Side-chain substitutions in a minibinder against a monooxygenase

The target was a monooxygenase, or a domain of one, with the sequence: MHIQVINFGINVSQKDFVAEAEGVAPVFATMPGLIGKYWLGDEENGIYGGVYIWENKEACEAYKSGEVFSAVMTGMGFVDPTSKDFGVIESLTAMTT

The starting design, an 83-residue minibinder, had the sequence: SRNLNPAQEKRYRRIYKKAGKTVDKALKKNAKKKKGKLSKKEDKQLKKEIKEFAKLVRQLEALGESPFVVTLRAAAKELIADQ

In silico complex, binder last:
């Protein structure tokens, strides 16, 4: 299991962001090696993003080498984007799951 | 979708909604195809849906660039390659 956290600001309303995100959600639902994505929003502070649950590090790295990730990190409409990804400390995680 | 007037914004949202519905149908059929469960009739429908989706993405690109349109373009390329 490998976990990726992406955060960014947006230059549109939350309503408009959600409407556009709904159109692309099927792409993530069928993405190879993606177990799930939690879409994040904090309208008060203007911070959005996703928590990506990957099967393994290799699936996360394949995504990070692709055009979709590149568009978030270098494209217009995503303000100050960040991405951090982590392996799971499994012995500790087992104690709390 | 930046720098669009109100009429262009309405057109963009209409096309975007149709593109999202079309790609959802195509992705579901393509997943069935990979499992060997897609009928010949459904495969013909899948090919039509991929064509329609690619056309809708080009229309969105002509109206203005958005990072989510890049996501849709990548999906179109992958669907085409899987055929």
């Amino acid at each position: 299991m490998h976990i990726q956290v992406i955060n960014f600001g947006i230059n549109v309303s939350q309503k408009d962001f959600v409407a556009e995100a709904e159109g692309v959600a099927p792409v993530f639902a069928t993405m190879p090696g993606l177990i799930g994505k939690y879409w994040l929003g904090d309208e008060e502070n203007g911070i959005y993003g996703g928590v990506y649950i990957w099967e393994n590090k290799e699936a996360c790295e394949a995504y990070k080498s692709g055009e979709v990730f590149s568009a978030v990190m270098t494209g217009m409409g995503f303000v100050d984007p960040t991405s951090k990804d982590f392996g799971v400390i499994e012995s500790l995680t087992a104690m709390t799951t | 979708s930046r720098n669009l007037n109100p009429a262009q914004e309405k057109r963009y949202r209409r096309i975007y909604k149709k593109a999202g519905k079309t790609v959802d149908k195509a992705l579901k059929k393509n997943a069935k195809k990979k499992k060997g469960k897609l009928s010949k009739k459904e495969d013909k429908q899948l090919k039509k849906e991929i064509k329609e989706f690619a056309k809708l993405v080009r229309q969105l690109e002509a109206l203005g660039e958005s990072p989510f349109v890049v996501t849709l373009r990548a999906a179109a390329k992958e669907l085409i390659a899987d055929q």

Binding was never measured, and all structures and outcomes described here were computed predictions.

The starting design served as the first reference. The first mutant changed binder arginine 2 to glutamate, tyrosine 16 to arginine and phenylalanine 68 to leucine. Arg2, in a loop, had no stable contact; Tyr16, in helix 1, touched target Gly23 and hydrogen-bonded to the backbone of target Glu20; and Phe68, in helix 3, lay against target Phe17, Glu20, Ala21, Val24 and Phe78. Together the mutations were predicted to destabilize the complex. Arg16 exchanged the backbone bond for a salt bridge to target Glu20, and Leu68 no longer reached target Phe78. The loss of either aromatic ring may have contributed.

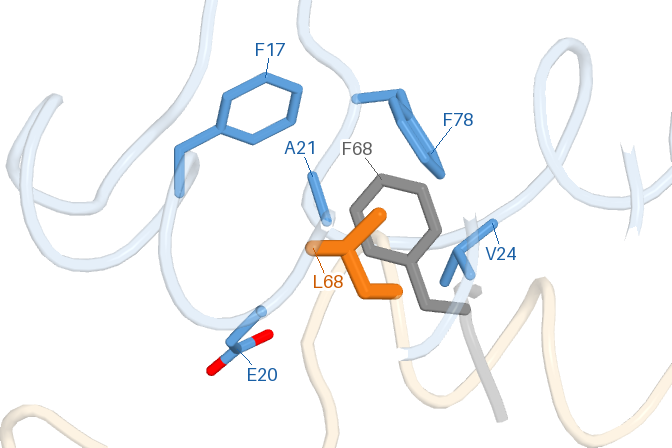
Phenylalanine 68 (gray) to leucine (orange), with target Phe17, Glu20, Ala21, Val24 and Phe78 in blue. Each close-up shows one of several predicted models, with close polar atoms joined by dashes; some don't hold up in repeat predictions, and the text doesn't count them.

Mutating arginine 13 to asparagine replaced a helix 1 residue that formed a salt bridge with target Asp16. In this mutant, predicted recognition of the target was about equal to that of the reference, which was retained. Asn13 made no lasting contact, suggesting that the bridge contributed little.

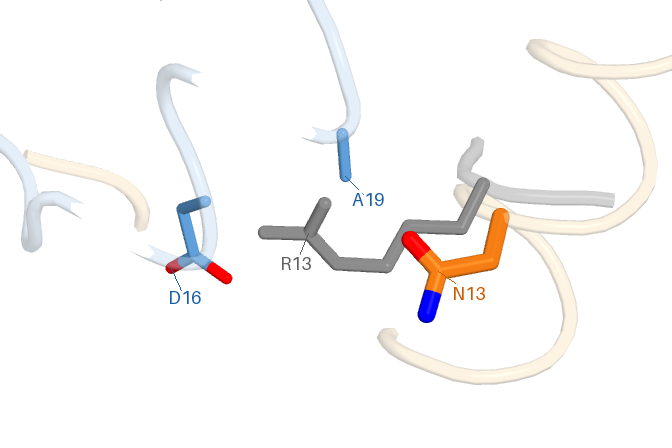
Arginine 13 to asparagine, with target Asp16 and Ala19.

The next mutant combined tyrosine 12 to tryptophan, arginine 13 to histidine and phenylalanine 68 to arginine. Tyr12 had rested on target Glu20, Arg13 had paired with target Asp16, and Phe68 had covered the patch around target Phe17. According to the model, these mutations probably lowered affinity greatly. The binder could not be placed reliably. A charge on that largely nonpolar patch was a plausible cause, although it was not tested alone.

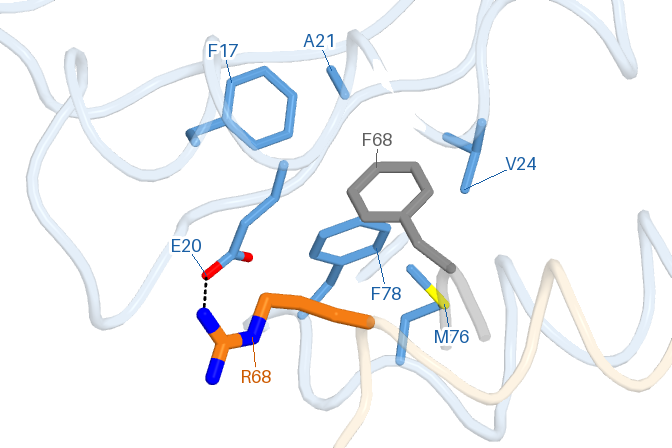
Phenylalanine 68 to arginine, with target Phe17, Val24, Met76 and Phe78.

Lysine 77 to arginine altered a helix 3 residue that formed a salt bridge with target Glu67. The computed effect was highly favorable for binding, and this mutant became the reference. Arg77 kept the bridge, while binder Glu65 gained contact with target Met76 and binder Ala75 with target Val27. Binder Glu9 was no longer near the like charge of target Asp16, and binder Ser66 lost its hydrogen bond to target Glu20. Arginine's guanidinium group can engage both oxygens of a carboxylate and may have seated the helix better, but the contacts did not fully explain so large a gain.

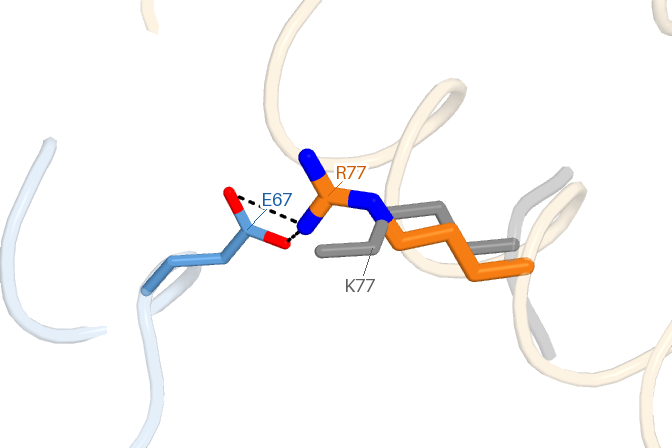
Lysine 77 to arginine, with target Glu67.

With Arg77 in place, threonine 71 was changed to leucine. Thr71, in helix 3, had nestled against target Val24, Val27 and Val68. The mutation was predicted to destabilize the complex severely. Leu71 still touched target Val24 and Val68 but traded Val27 for Ala71, suggesting that fit mattered more here than added hydrophobicity.

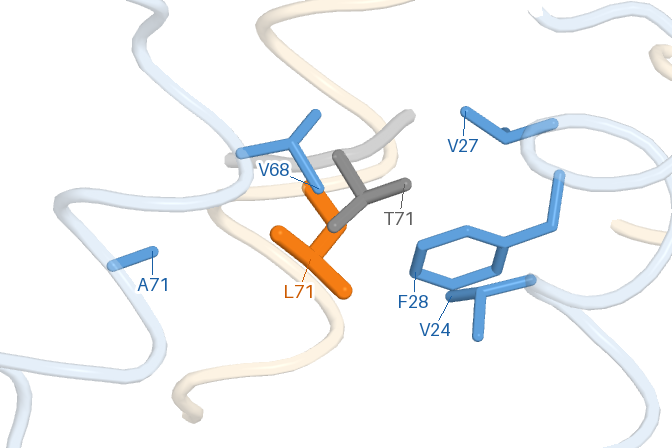
Threonine 71 to leucine, with target Val24, Val27, Val68 and Ala71.

Leucine 27 to isoleucine, threonine 71 to tryptophan and arginine 73 to asparagine were made together. Leu27, in helix 1, had touched target Pro26 and Val27, Thr71 the target valines, and Arg73 had formed a salt bridge with target Glu67. Modelled recognition was far poorer than in the reference. Ile27 added target Thr30, Trp71 reached target Phe28, Trp39, Val72 and Phe78, and Asn73 lost the bridge. Binder Phe68 also lost target Phe78, so the bulky indole may have crowded its neighbour, though its share of the effect was not isolated.

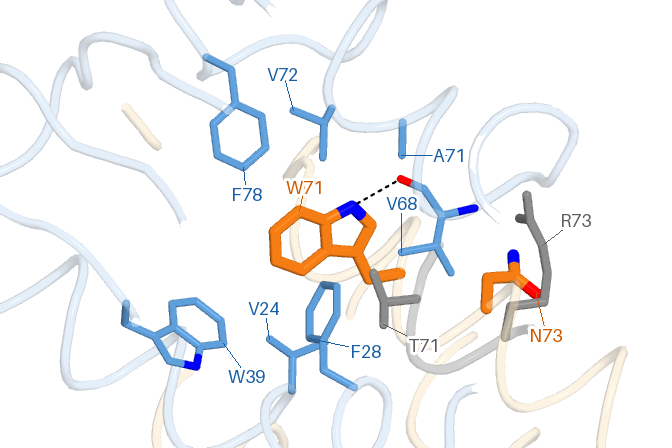
Threonine 71 to tryptophan and arginine 73 to asparagine, with target Val24, Phe28, Trp39 and Phe78.

Serine 66 to methionine changed a loop residue that only grazed target Met76. The model indicated that this probably reduced affinity sharply. Met66 merely brushed target Glu20 and Met76, and binder Glu9 again approached target Asp16. These contacts explained little. Serine often caps the start of a helix, and may have done so for helix 3.

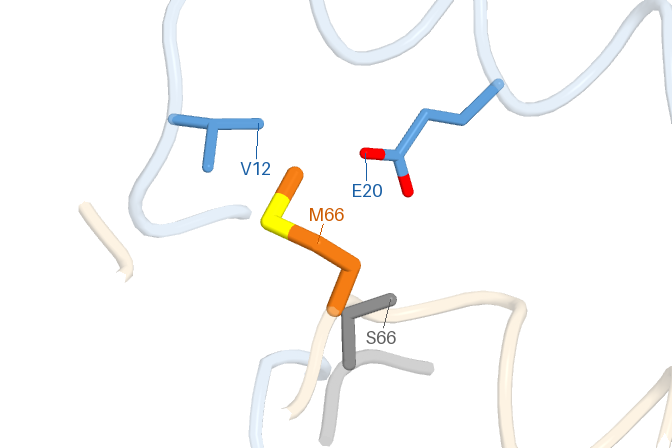
Serine 66 to methionine, with the old binder laid onto the new pose beside target Val12 and Glu20.

Leucine 72 to glycine removed a helix 3 side chain that lay against target Val24. The predicted effect was strongly unfavorable for binding. No dependable bound arrangement emerged. Glycine probably both sacrificed nonpolar contact and loosened the helix.

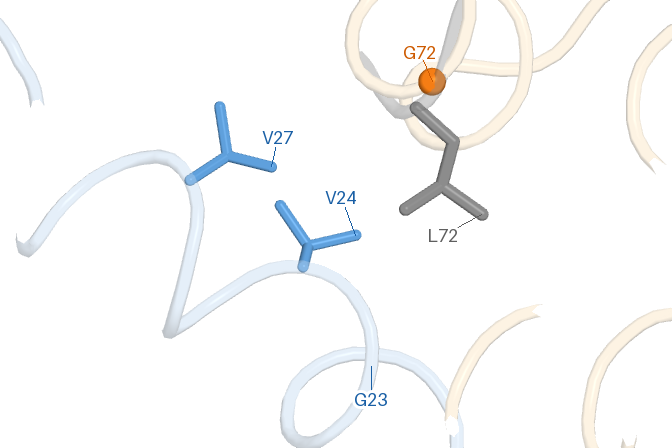
Leucine 72 to glycine, with target Gly23, Val24 and Val27.

Another mutant carried arginine 2 to isoleucine, leucine 27 to arginine and phenylalanine 68 to valine. In this reference, Arg2 formed a salt bridge with target Glu20, Leu27 met target Pro26 and Val27, and Phe68 spanned target Phe17 and Phe78. The combination was predicted to destabilize the complex greatly. The binder's position was uncertain, but valine may have been too small to replace the ring, and Arg27 poorly suited to nonpolar neighbours.

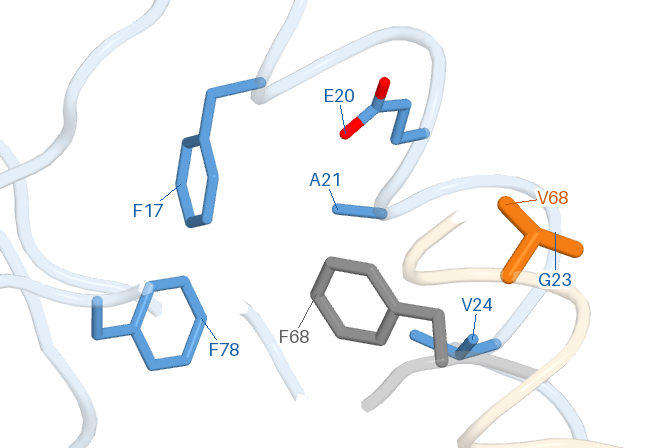
Phenylalanine 68 to valine, with target Phe17, Ala21, Val24 and Phe78.

Arginine 13 to lysine, leucine 27 to glutamine and threonine 71 to isoleucine changed the respective partners of target Asp16, of target Pro26 and Val27, and of the target valine cluster. Predicted recognition was poorer than in the reference. Lys13 had no stable partner, Gln27 touched only target Thr30, and Ile71 only target Val24. Reduced coverage of the surface around target Val27 was one possible cause.

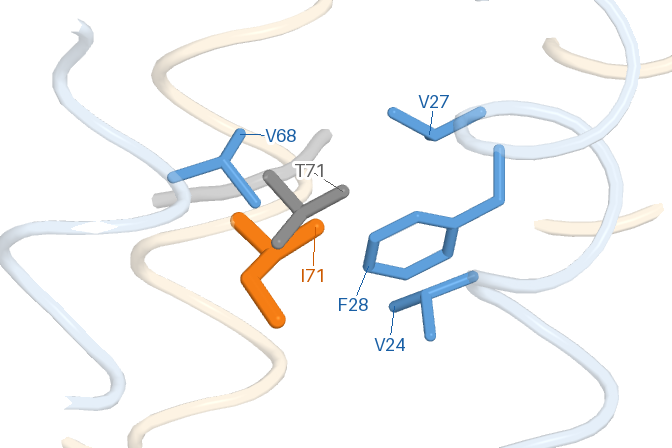
Threonine 71 to isoleucine, with target Val24, Val27, Phe28 and Val68.

Arginine 2 to lysine, leucine 27 to phenylalanine and phenylalanine 68 to alanine revisited the residues contacting target Glu20, Pro26 and Val27, and the Phe17 patch. By the model's estimate, affinity probably fell steeply. No trustworthy placement was obtained. Alanine would have left the patch largely uncovered, although the accompanying mutations could also have mattered.

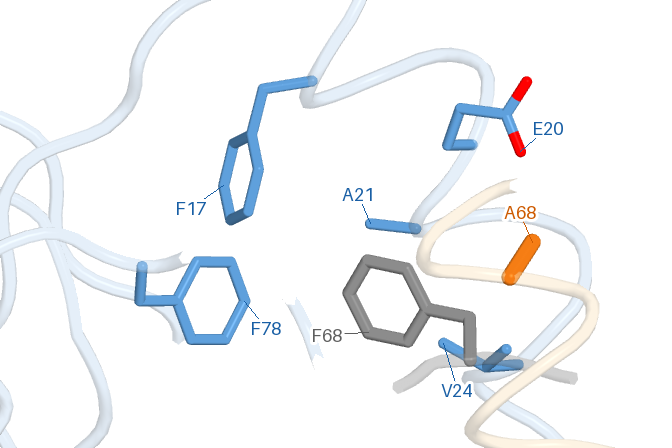
Phenylalanine 68 to alanine, with target Phe17, Ala21, Val24 and Phe78.

Threonine 71 to valine exchanged a hydroxyl for a methyl group in the residue touching target Val24, Val27 and Val68. The computed effect was unfavorable for binding. Val71 kept target Val24 and gained Phe78, but lost Val27 and Val68. Since valine and threonine are similar in size, bulk alone could not explain the preference. The hydroxyl may have helped position the helix, though no hydrogen bond from it to the target was seen.

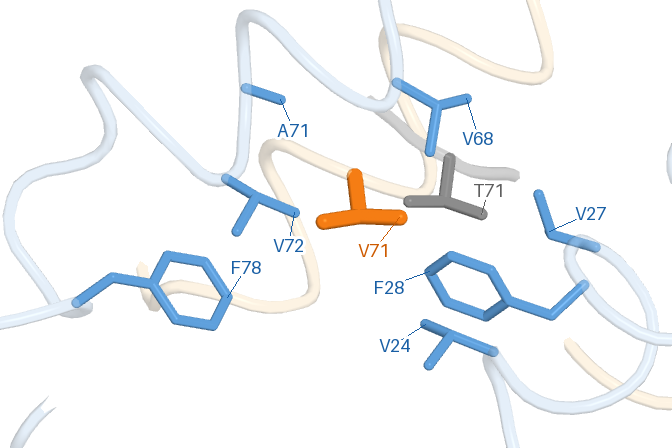
Threonine 71 to valine, with target Val24, Val27, Val68 and Phe78.

Alanine 74 to valine enlarged a helix 3 residue that touched target Glu67. The mutation was predicted to stabilize the complex, and it joined Arg77 in the new reference. Val74 reached target Val68 as well as Glu67, probably filling spare space with nonpolar surface. Elsewhere, binder Tyr12 gained contact with target Glu20, while binder Tyr16 lost its bond to that residue's backbone.

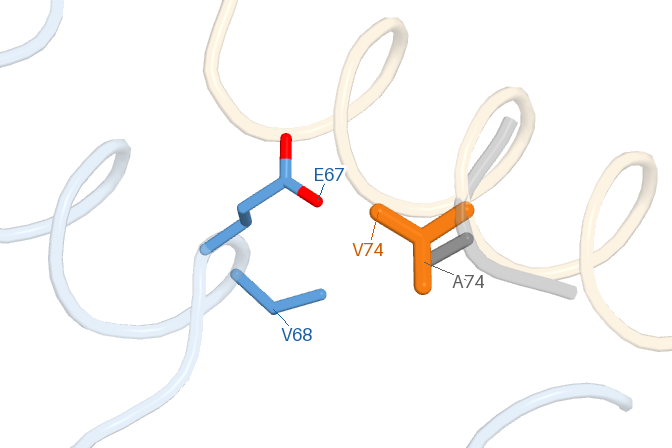
Alanine 74 to valine, with target Glu67 and Val68.

Glycine 20 to tyrosine, leucine 27 to asparagine and threonine 71 to isoleucine followed. Binder Gly20 had skimmed target Gly23 and Pro26, Leu27 had touched target Val27, and Thr71 had met the target valines and Phe28. Modelled recognition fell far below that of the reference. Tyr20 lay on target Gly23, Asn27 made no persistent contact, and Ile71 lost target Phe28. Binder Val23 and Asp24 both left target Pro26, suggesting that the combination shifted this part of helix 1 away.

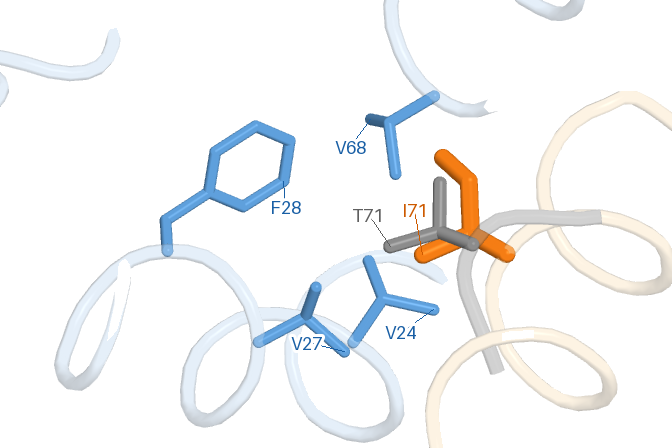
Threonine 71 to isoleucine, with target Val24, Val27, Phe28 and Val68.

Arginine 2 to phenylalanine, arginine 13 to lysine and leucine 72 to phenylalanine were then combined. Arg2 had paired with target Glu20; Arg13 had contacted target Asp16 and Ala19 near the like-charged Lys15; and Leu72 had touched target Val24. According to the model, affinity probably rose, and all three mutations passed into the reference. Phe2 made no stable contact, Lys13 kept the salt bridge to target Asp16 without approaching Lys15, and Phe72 covered target Gly23 and Val24. Binder Tyr12 and Tyr16 both gained hydrogen bonds to target Glu20. A flat ring over glycine and reduced repulsion were both plausible benefits, but could not be separated.

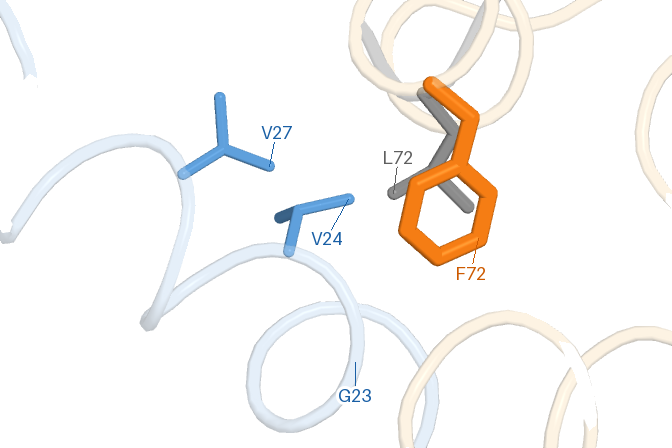
Leucine 72 to phenylalanine, with target Gly23, Val24 and Val27.

Tyrosine 16 to phenylalanine removed the hydroxyl from a residue that lay on target Glu20 and hydrogen-bonded to its backbone. The predicted effect on binding was roughly neutral, and Tyr16 was retained. Phe16 touched target Glu20 and Val24, so additional nonpolar contact may have offset the lost hydrogen bonding.

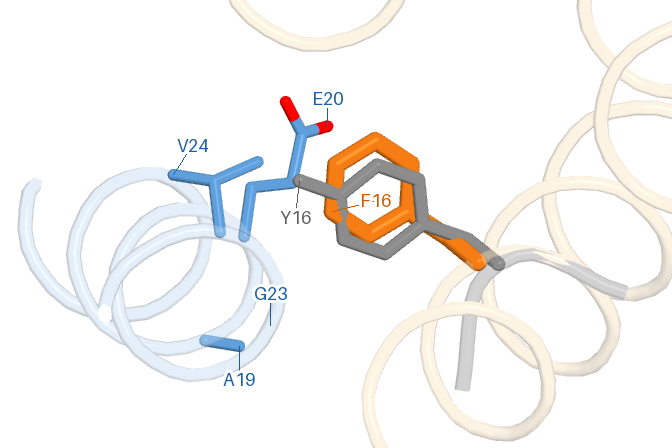
Tyrosine 16 to phenylalanine, with target Ala19, Glu20, Gly23 and Val24.

The best design overall carried Phe2, Lys13, Phe72, Val74 and Arg77, and was predicted to bind far better than the start, with a confidently modelled interface. Its sequence was: SFNLNPAQEKRYKRIYKKAGKTVDKALKKNAKKKKGKLSKKEDKQLKKEIKEFAKLVRQLEALGESPFVVTFRVAARELIADQ

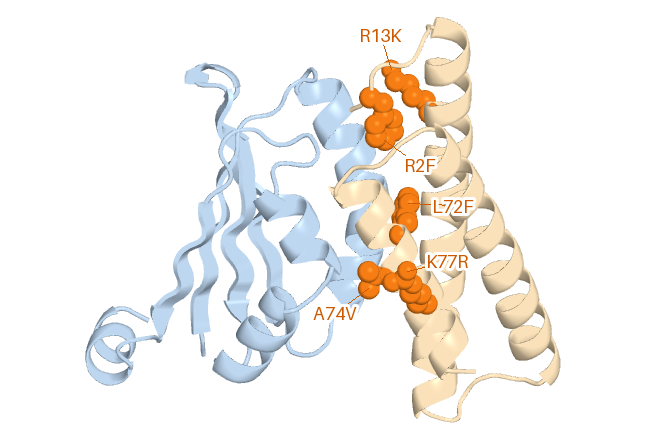
The final complex, with the target pale blue, the binder pale orange and side chains that differ from the start as orange spheres.

Taken together, the predictions favored a closely fitted, mostly nonpolar face on binder helix 3. Phe68 covered target Phe17, Val24 and Phe78, Thr71 sat among the target valines, and Val74 reached target Val68. Position 72 called for a sizeable hydrophobic residue, leucine or phenylalanine, over target Val24. Beside this face, binder Arg73 and Arg77 paired with target Glu67, with arginine much preferred to lysine at 77. On helix 1, the best designs kept Leu27 against target Val27 and an aromatic ring at 16, whereas that ring's hydroxyl and the salt bridge from position 13 appeared dispensable. The predictions disfavored methionine at 66, glycine at 72 and more hydrophobic replacements for Thr71. They also argued against replacing binder Phe68 or Leu27, although that evidence came only from combined mutations.